Student: How does a binder grip a site that mixes oily side chains with opposite charges and exposed backbone? It has to cover the first while replacing the water around the rest. The target is an HTH araC/xylS-type domain-containing protein from Bacteroidota, and the design is an 86-residue minibinder.

Target: MSVFIILIGYFGLKQKEIFIQYPDSSIEYVTEPKPKYSGVVMKETDAKKYVSKIRSFMSNEKPYLDANLSLPGLAEKLNIPSHHLSRVINEQFNVNFFDFVNQYRVDEVKSRMDNPEFENLTILGIAFDCGFNTKSAFNRVFKKLTGFTPSEYKKQL

Starting design: SHSIESIVQFLIKEGIPAKEYLEKNPEQADEMVNFFYHQLKGKDTPGGKAAQIIMKKIEDDDDPEMSKIYVDLLMDAYVIFLIENQ

The predicted pose of the binder on its target:
């Protein structure tokens, strides 16, 4: 049973678009069930405070530029419990953590492509500076989020 | 450790070309490019200048066989940089 579950998880996780950009935490997903009840209630005013704090931190400190950024790591930097951060991202931003971070990374790449300060860098170099680890993951994520390849997008600038 | 850094240090120590390693481990080519880029970016050295040219070729060329050659060239640039900074 355990080998079968591990194999299913492994092949399911080989949809590279989702998992290239995070630490290997797949063991946590297959080892134990969550508690039967996890209904931590978050007040609406607390959620608005968290959304504001998260947006400000992402804009000012740009933690997404770190290729190794993790949900617990971001939560620690924000001084927010990890499960609150996860909920705010899912409920208020309507994405999972990896898509949340990758949207910021893609937006940063787009910004640098249009900035003369970075005109001498390759697109791939800009992507690596923005927290992407591989050409293949960057190209897939960029096309998924913008509808264009990086080269197509740059041509339209 | 299975980090790309430890793999690169092993290859350099043993004198194994990156392209030879990548024939058996092609999935690690992109991670090696990322490693060498971060080591060489912004360096005003022959290795750093070579890396800029090689990065452009990597960006423009999707051929897997050429990719192994470009990674091997990046490793050469990195070794030259290490020698120059000893």
């Amino acid at each position: 049973m355990s080998v079968f579950i591990i194999l299913i998880g492994y092949f399911g996780l080989k949809q590279k678009e989702i998992f290239i950009q995070y630490p290997d935490s797949s063991i946590e997903y297959v080892t134990e069930p969550k508690p039967k009840y996890s209904g931590v209630v978050m007040k609406e005013t607390d959620a608005k405070k968290y959304v504001s704090k998260i947006r400000s931190f992402m804009s000012n400190e740009k933690p997404y530029l770190d290729a190794n950024l993790s949900l617990p790591g971001l939560a620690e930097k924000l001084n927010i419990p990890s499960h609150h951060l996860s909920r705010v991202i899912n409920e208020q931003f309507n994405v999972n953590f990896f898509d949340f971070v990758n949207q910021y990374r893609v937006d940063e790449v787009k910004s640098r492509m249009d900035n003369p300060e970075f005109e001498n860098l390759t697109i791939l170099g800009i992507a690596f500076d923005c927290g992407f680890n591989t050409k293949s993951a960057f190209n897939r994520v960029f096309k998924k989020l913008t509808g264009f390849t990086p080269s197509e997008y740059k041509k339209q600038l | 450790s299975h980090s790309i850094e430890s793999i690169v240090q092993f290859l350099i120590k043993e004198g194994i070309p990156a392209k030879e390693y990548l024939e058996k481990n092609p999935e690690q080519a992109d991670e090696m490019v990322n490693f060498f880029y971060h080591q060489l970016k912004g360096k005003d050295t022959p290795g750093g200048k070579a890396a800029q040219i090689i990065m452009k070729k990597i960006e423009d060329d999707d051929d897997p066989e050429m990719s192994k050659i470009y990674v091997d060239l990046l490793m050469d640039a990195y070794v030259i940089f290490l020698i120059e900074n000893q």

Tutor: The structures and outcomes here are all computed, not measured. In the starting model, binder helix 3 surrounds target F128 with V33, N34, Y37 and H38, while D30 hydrogen bonds to target K135 and S136. On helix 4, M55 covers target L124 and F128, and E59 bonds to the backbone of target I123 and L124. Loop residues K41 and D62 form salt bridges with target D129 and K135, respectively. Every residue numbered above 100 is the target's.

Student: Would one anticipate the N34K, M75F variant to bind less well than the start?

Tutor: No, better binding is predicted, and both changes carry forward. N34 bonds to the F132 backbone; in a shifted pose, lysine bonds to N133 instead, still lying against F128. Its long carbon chain and charged tip may suit an aromatic ring bordered by polar groups. Position 75, on helix 5, has no steady target contact, but its contribution cannot be separated out.

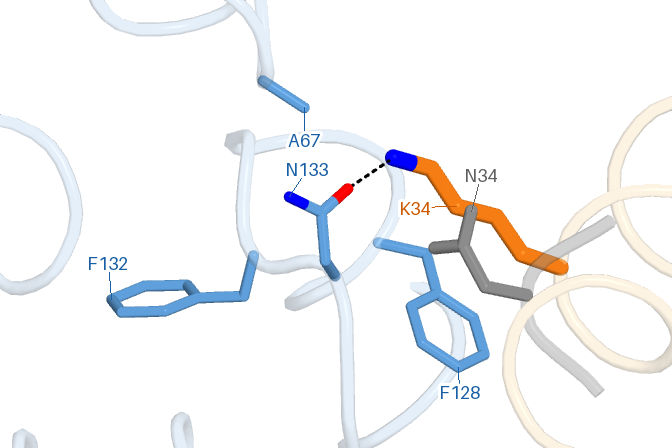
N34K near target F128, F132 and N133, with the old side chain gray, the new one orange and target residues blue. In every panel, a dashed line is a polar contact in that particular model; the text goes by what most predictions agree on, which may be fewer bonds.

Student: Briefly: Q28N with E84L, and binding?

Tutor: No clear effect is predicted, so neither is kept. These positions, on helices 3 and 5, make no lasting target contact before or after. Binder Q52 gains contact with L121, and M55 with T122, without evident benefit.

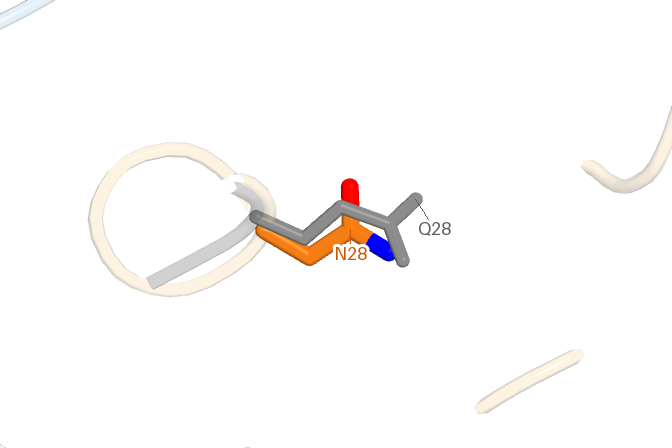
Q28N, with no target residue near enough to draw.

Student: Is the S6Y, D30E, E59D variant worth synthesizing for tighter binding?

Tutor: No, it is predicted to bind worse. D30 only rests against T134 in the best design so far, and glutamate adds hydrogen bonds to K135 and S136. D59 keeps the bonds to I123 and L124, trades L124 packing for T122, and loses a backbone bond to K135. Position 6, on helix 1, stays off the interface. These contacts reveal no clear culprit.

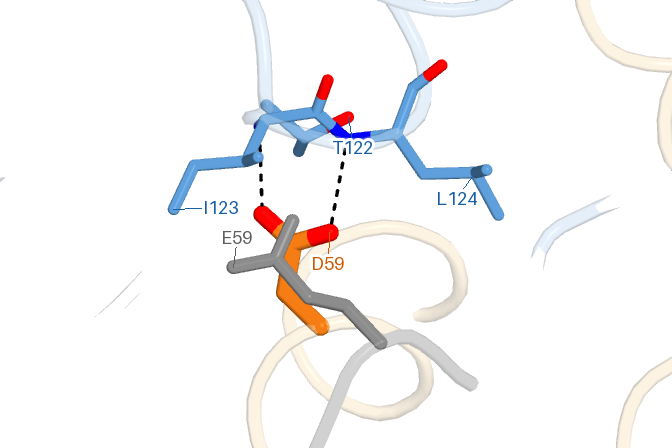
E59D near target T122, I123 and L124, with the old binder laid onto the new pose.

Student: Would K34F, K41R, D61Y outcompete the best design so far?

Tutor: No, it is expected to lose badly. R41 preserves the D129 salt bridge and Y61 the loop's backbone bond to K135. Phenylalanine at 34 touches F128 and N133, but its ring cannot supply lysine's hydrogen bond. That may contribute, as may binder E59 losing its L124 packing and K135 bond.

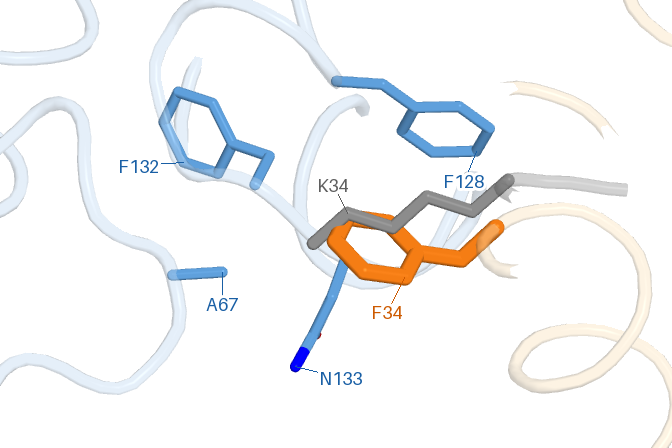
K34F near target F128, F132 and N133.

Student: Give me a call on V33M, K41H, E59M: keep, cut, or indifferent?

Tutor: Cut; predicted binding worsens greatly. The pose shifts, with M33 still on F128. H41 meets L121 instead of pairing with D129. M59 reaches F138 and P150 but gives up the bonds to the I123 and L124 backbone. Extra oily contact apparently cannot replace those polar interactions.

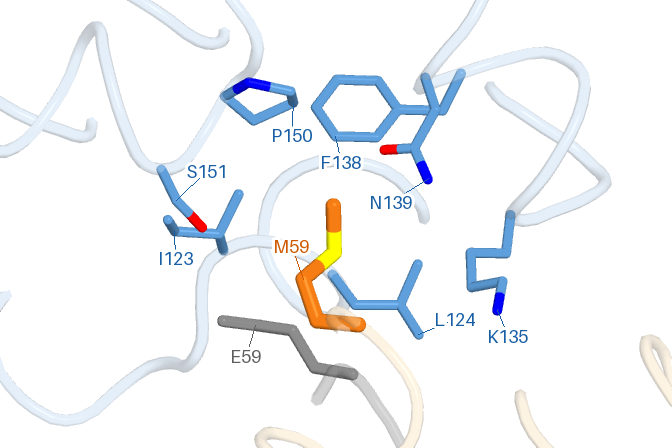
E59M near target I123, L124, F138 and P150.

Student: True or false: D30E, H38M, K56Q would cost some binding.

Tutor: False; it gains predicted binding, and all three carry forward. E30 keeps the T134 contact and adds bonds to S136, including its backbone, perhaps helped by its extra carbon. M38 takes over histidine's contact with F128, and Q56, on helix 4, lysine's with T122. Binder K34 also gains a bond to the F132 backbone. No single change can claim the credit.

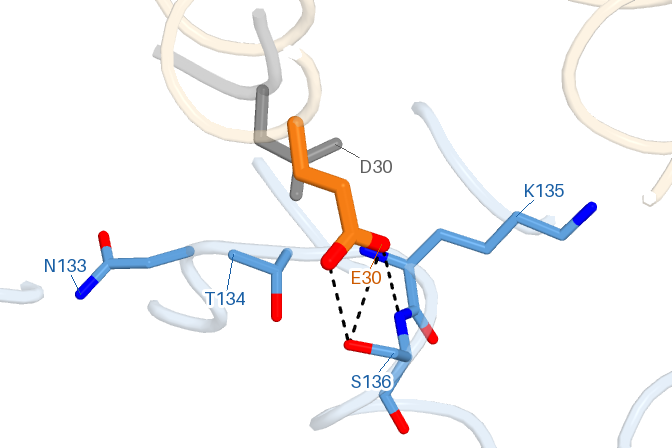
D30E near target T134, K135 and S136.

Student: Would one anticipate weaker binding from Q52H with D61E?

Tutor: No, comparable binding is predicted, and neither is kept. On helix 4, Q52 bonds to the N120 backbone, whereas histidine only grazes N120 and T122. Position 61 goes from brushing K135 to a backbone bond with it, while D62 loses its salt bridge. The gain and losses may offset.

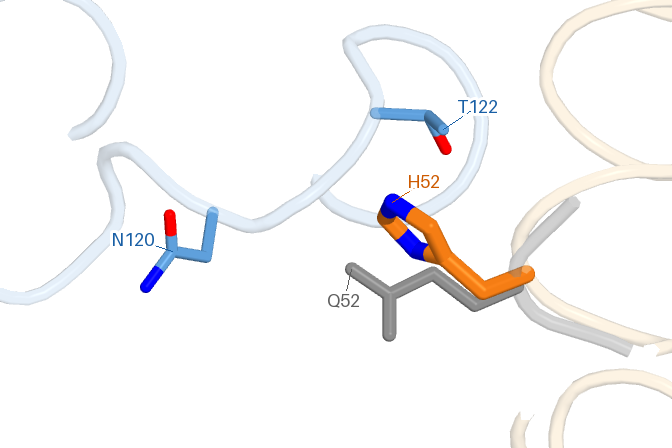
Q52H near target N120 and T122.

Student: Briefly: E30N with K34V?

Tutor: It severely impairs predicted binding. No reliable pose emerges, so the new contacts are unknown. Asparagine removes the charge facing S136, and short, branched valine cannot make lysine's bonds to F132 and N133. Either could matter.

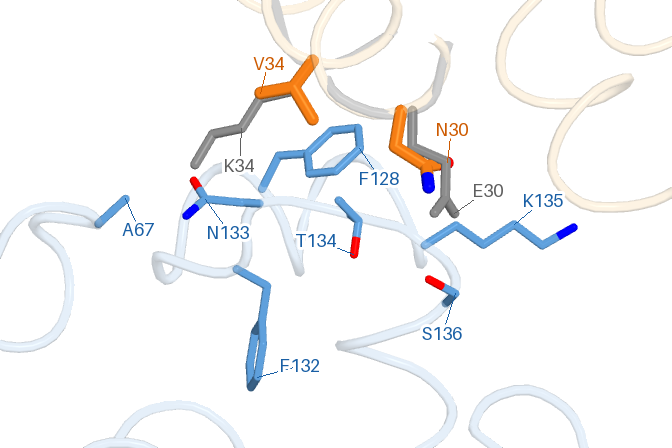
E30N and K34V laid onto the earlier design's pose, near target F128, F132, N133 and S136.

Student: Is I12L, Q28N, E59D worth synthesizing?

Tutor: Yes, likely so: predicted binding improves, and all three carry forward. Positions 12, on helix 1, and 28 have no steady target contact. The shorter acid at 59 retains the I123 and L124 backbone bonds and adds T122 packing, although its K135 bond and Q52's bond to N120 disappear. E59D also appears in an earlier losing variant, so the surrounding changes seem to matter.

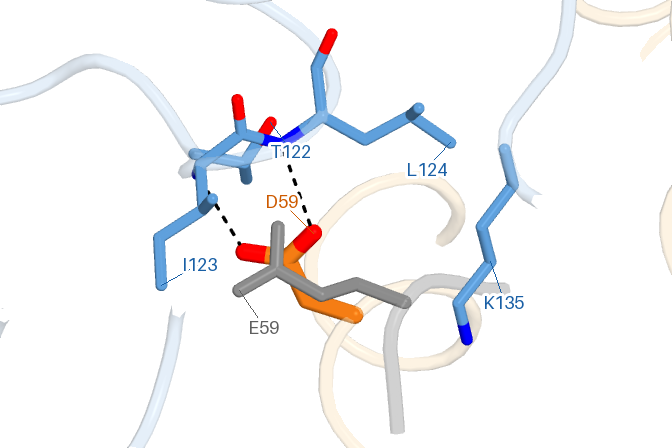
E59D near target T122, I123, L124 and K135.

Student: Would K34P, K41L, Q52Y outcompete that design?

Tutor: No, it is predicted to lose heavily, with no trustworthy pose. Proline removes K34's hydrogen-bonding tip and may distort helix 3, while leucine cannot form the D129 salt bridge. Q52 only skims N120 beforehand, and tyrosine's effect is unknown.

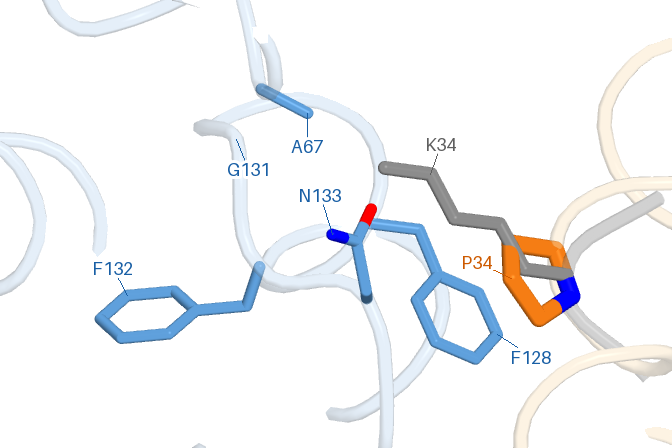
K34P laid onto the earlier design's pose, near target F128, F132 and N133.

Student: Keep, cut, or indifferent on E31Y, I58E, D59M?

Tutor: Cut; modelled binding is far worse. In a shifted pose, Y31 on helix 3 makes fuller contact with N133 and T134, and E58 on helix 4 adds packing to its K135 backbone bond. But methionine at 59 again exchanges hydrogen bonds for oily contact. The I123 and L124 backbone probably needs an acceptor, however hydrophobic their side chains are.

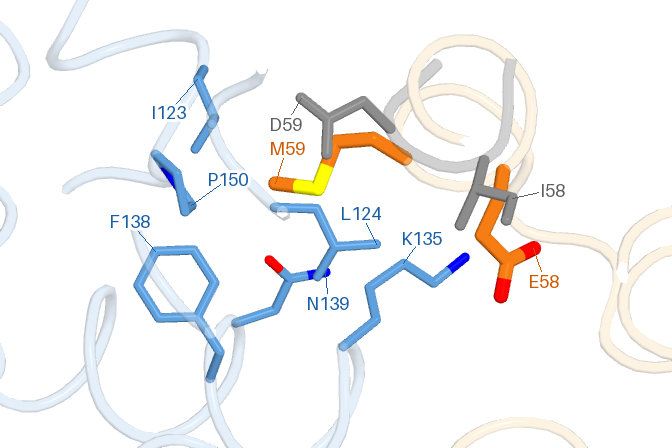
D59M and I58E near target I123, L124, K135 and P150, with the old binder laid onto the new pose.

Student: True or false: E30D, V33Q, D62E would cost binding.

Tutor: True, a large loss is predicted. The pose moves, and D30 touches T134 without bonding to K135 or S136. Q33 puts a polar amide where valine meets F128. E62 loses the K135 salt bridge despite keeping its charge, suggesting that placement matters too.

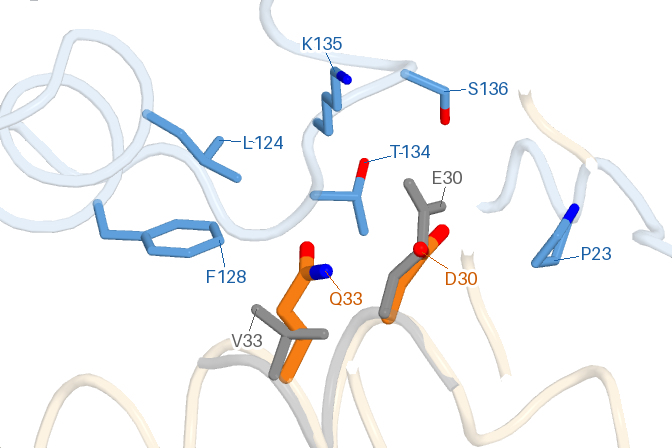
E30D and V33Q near target F128, T134, K135 and S136, with the old binder laid onto the new pose.

Student: Would one anticipate M38D, M55V, I58D to bind less well?

Tutor: Yes, much weaker binding is predicted. D38 leaves F128 and sits near the like-charged D129, while V55 loses methionine's hold on L124 and F128. In the shifted pose, D58 swaps its K135 bond for contacts including a K154 salt bridge, but K34 loses its hydrogen bonds. New polar contacts seem unable to repay uncovering the oily patch.

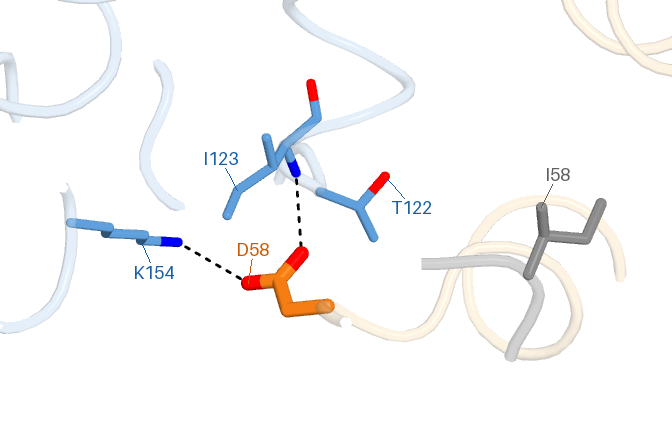
I58D near target T122, I123 and K154, with the old binder laid onto the new pose.

Student: Briefly: E30T, M38H, Q52N, and binding?

Tutor: Sharply impaired, by prediction. T30 loses the K135 and S136 bonds, H38 leaves F128 and merely brushes D129, and position 52 stays peripheral. Binder V33 also comes off F128, so the damage may involve both polar and oily contacts.

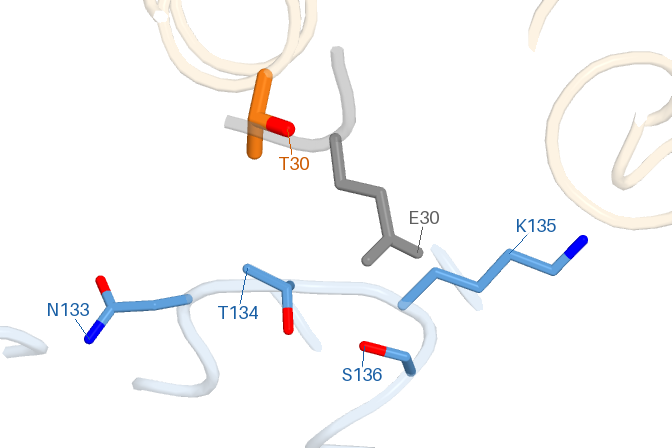
E30T near target N133, T134, K135 and S136.

Student: Is E30D with K34R worth synthesizing?

Tutor: No, it is expected to bind far worse. Both charges survive, but the pose shifts. D30 bonds to K135 but no longer S136, and R34 lies against F128 and N133 without lysine's hydrogen bonds. Length and shape appear to count alongside charge.

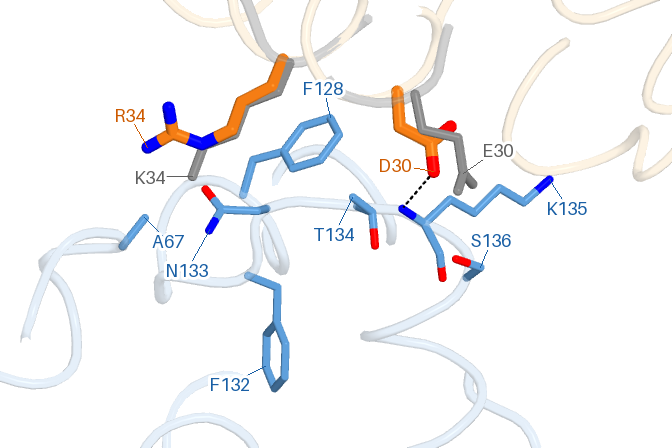
E30D and K34R near target F128, N133, K135 and S136.

Student: Would E30G with K41G outcompete the best design so far?

Tutor: No, it is predicted to fall far behind. Without side chains, position 30 loses its hydrogen bonds and 41 its D129 salt bridge; D59 also loses its I123 bond. Glycine may additionally loosen helix 3.

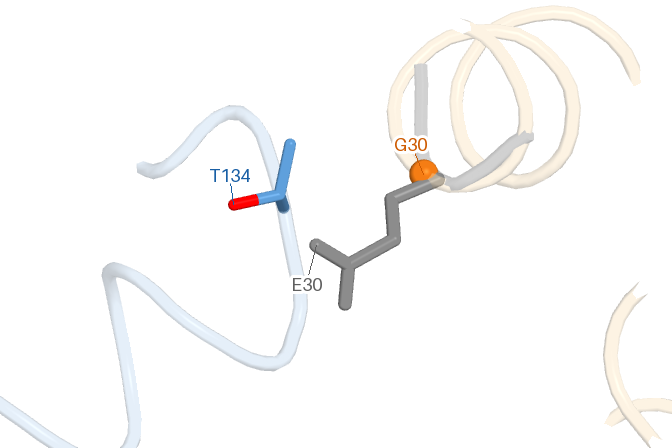
E30G near target T134, with the old binder laid onto the new pose.

Student: Your call on K41L, I58S, D59Q?

Tutor: Cut; computed binding drops steeply, and no dependable pose remains. The changes remove the charges facing D129 and the I123 and L124 backbone, both plausible causes. I58 bonds to K135 through its own backbone, which serine could in principle preserve.

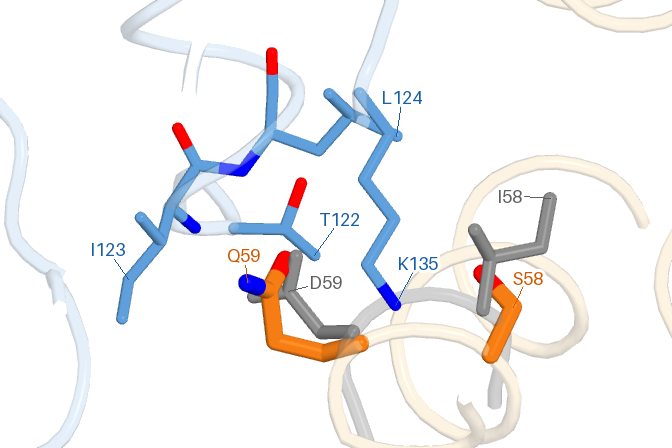
D59Q and I58S laid onto the earlier design's pose, near target T122, I123, L124 and K135.

Student: True or false: E30D, K34N, Q56K would cost binding.

Tutor: True, much predicted binding is lost on restoring these starting residues. D30 keeps glutamate's hydrogen bonds here but loses its S136 packing. N34 retains the F128 contact and F132 bond but loses N133, and K56 only grazes T122. Hydrogen bonds at 30 are apparently not sufficient alone.

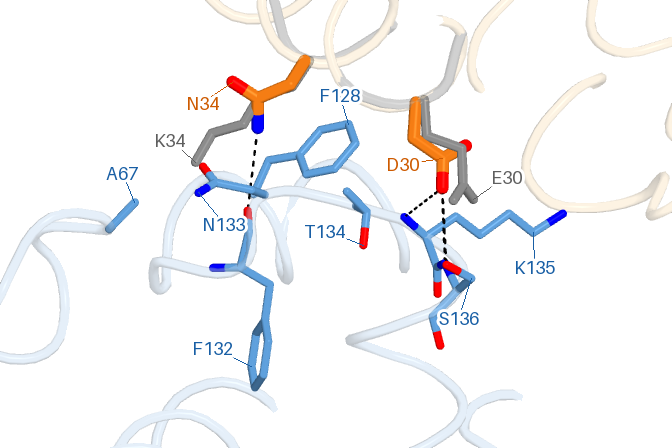
E30D and K34N near target F128, F132, N133 and S136.

Student: Which design is best overall?

Tutor: The one carrying I12L, Q28N, D30E, N34K, H38M, K56Q, E59D and M75F. It is predicted to bind far better than the start, with a confidently modelled interface.

Final design: SHSIESIVQFLLKEGIPAKEYLEKNPENAEEMVKFFYMQLKGKDTPGGKAAQIIMQKIDDDDDPEMSKIYVDLLFDAYVIFLIENQ

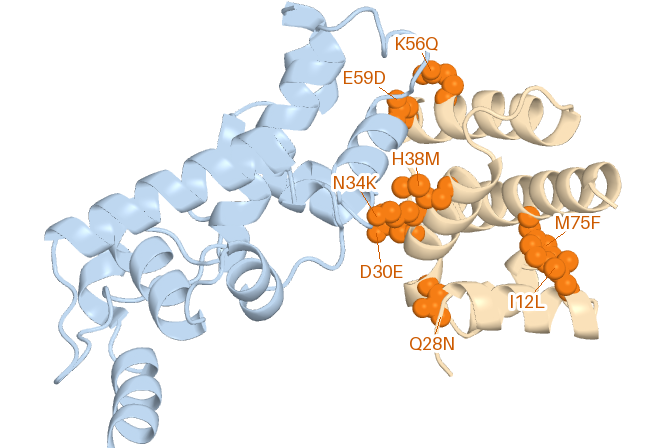
The final complex, with the target pale blue, the binder pale orange and side chains that differ from the start as orange spheres.

Student: So what does this target want from a binder?

Tutor: The predictions favor a hydrophobic center bordered by well-placed polar groups. Binder V33, Y37, M38 and M55 cover target F128, with M55 also on L124. Lysine at 34 lies along that ring and bonds to F132 and N133. Acids meet exposed backbone: glutamate at 30 for K135 and S136, and aspartate or perhaps glutamate at 59 for I123 and L124. K41 and D62 pair with target D129 and K135.

They disfavor variants that put methionine at 59, place an acid at 38 beside D129, shorten M55 or remove the charge at 41. Even charge-preserving replacements for E30 and K34 appear only in losing variants. Because the changes come in groups, each of these preferences remains an inference.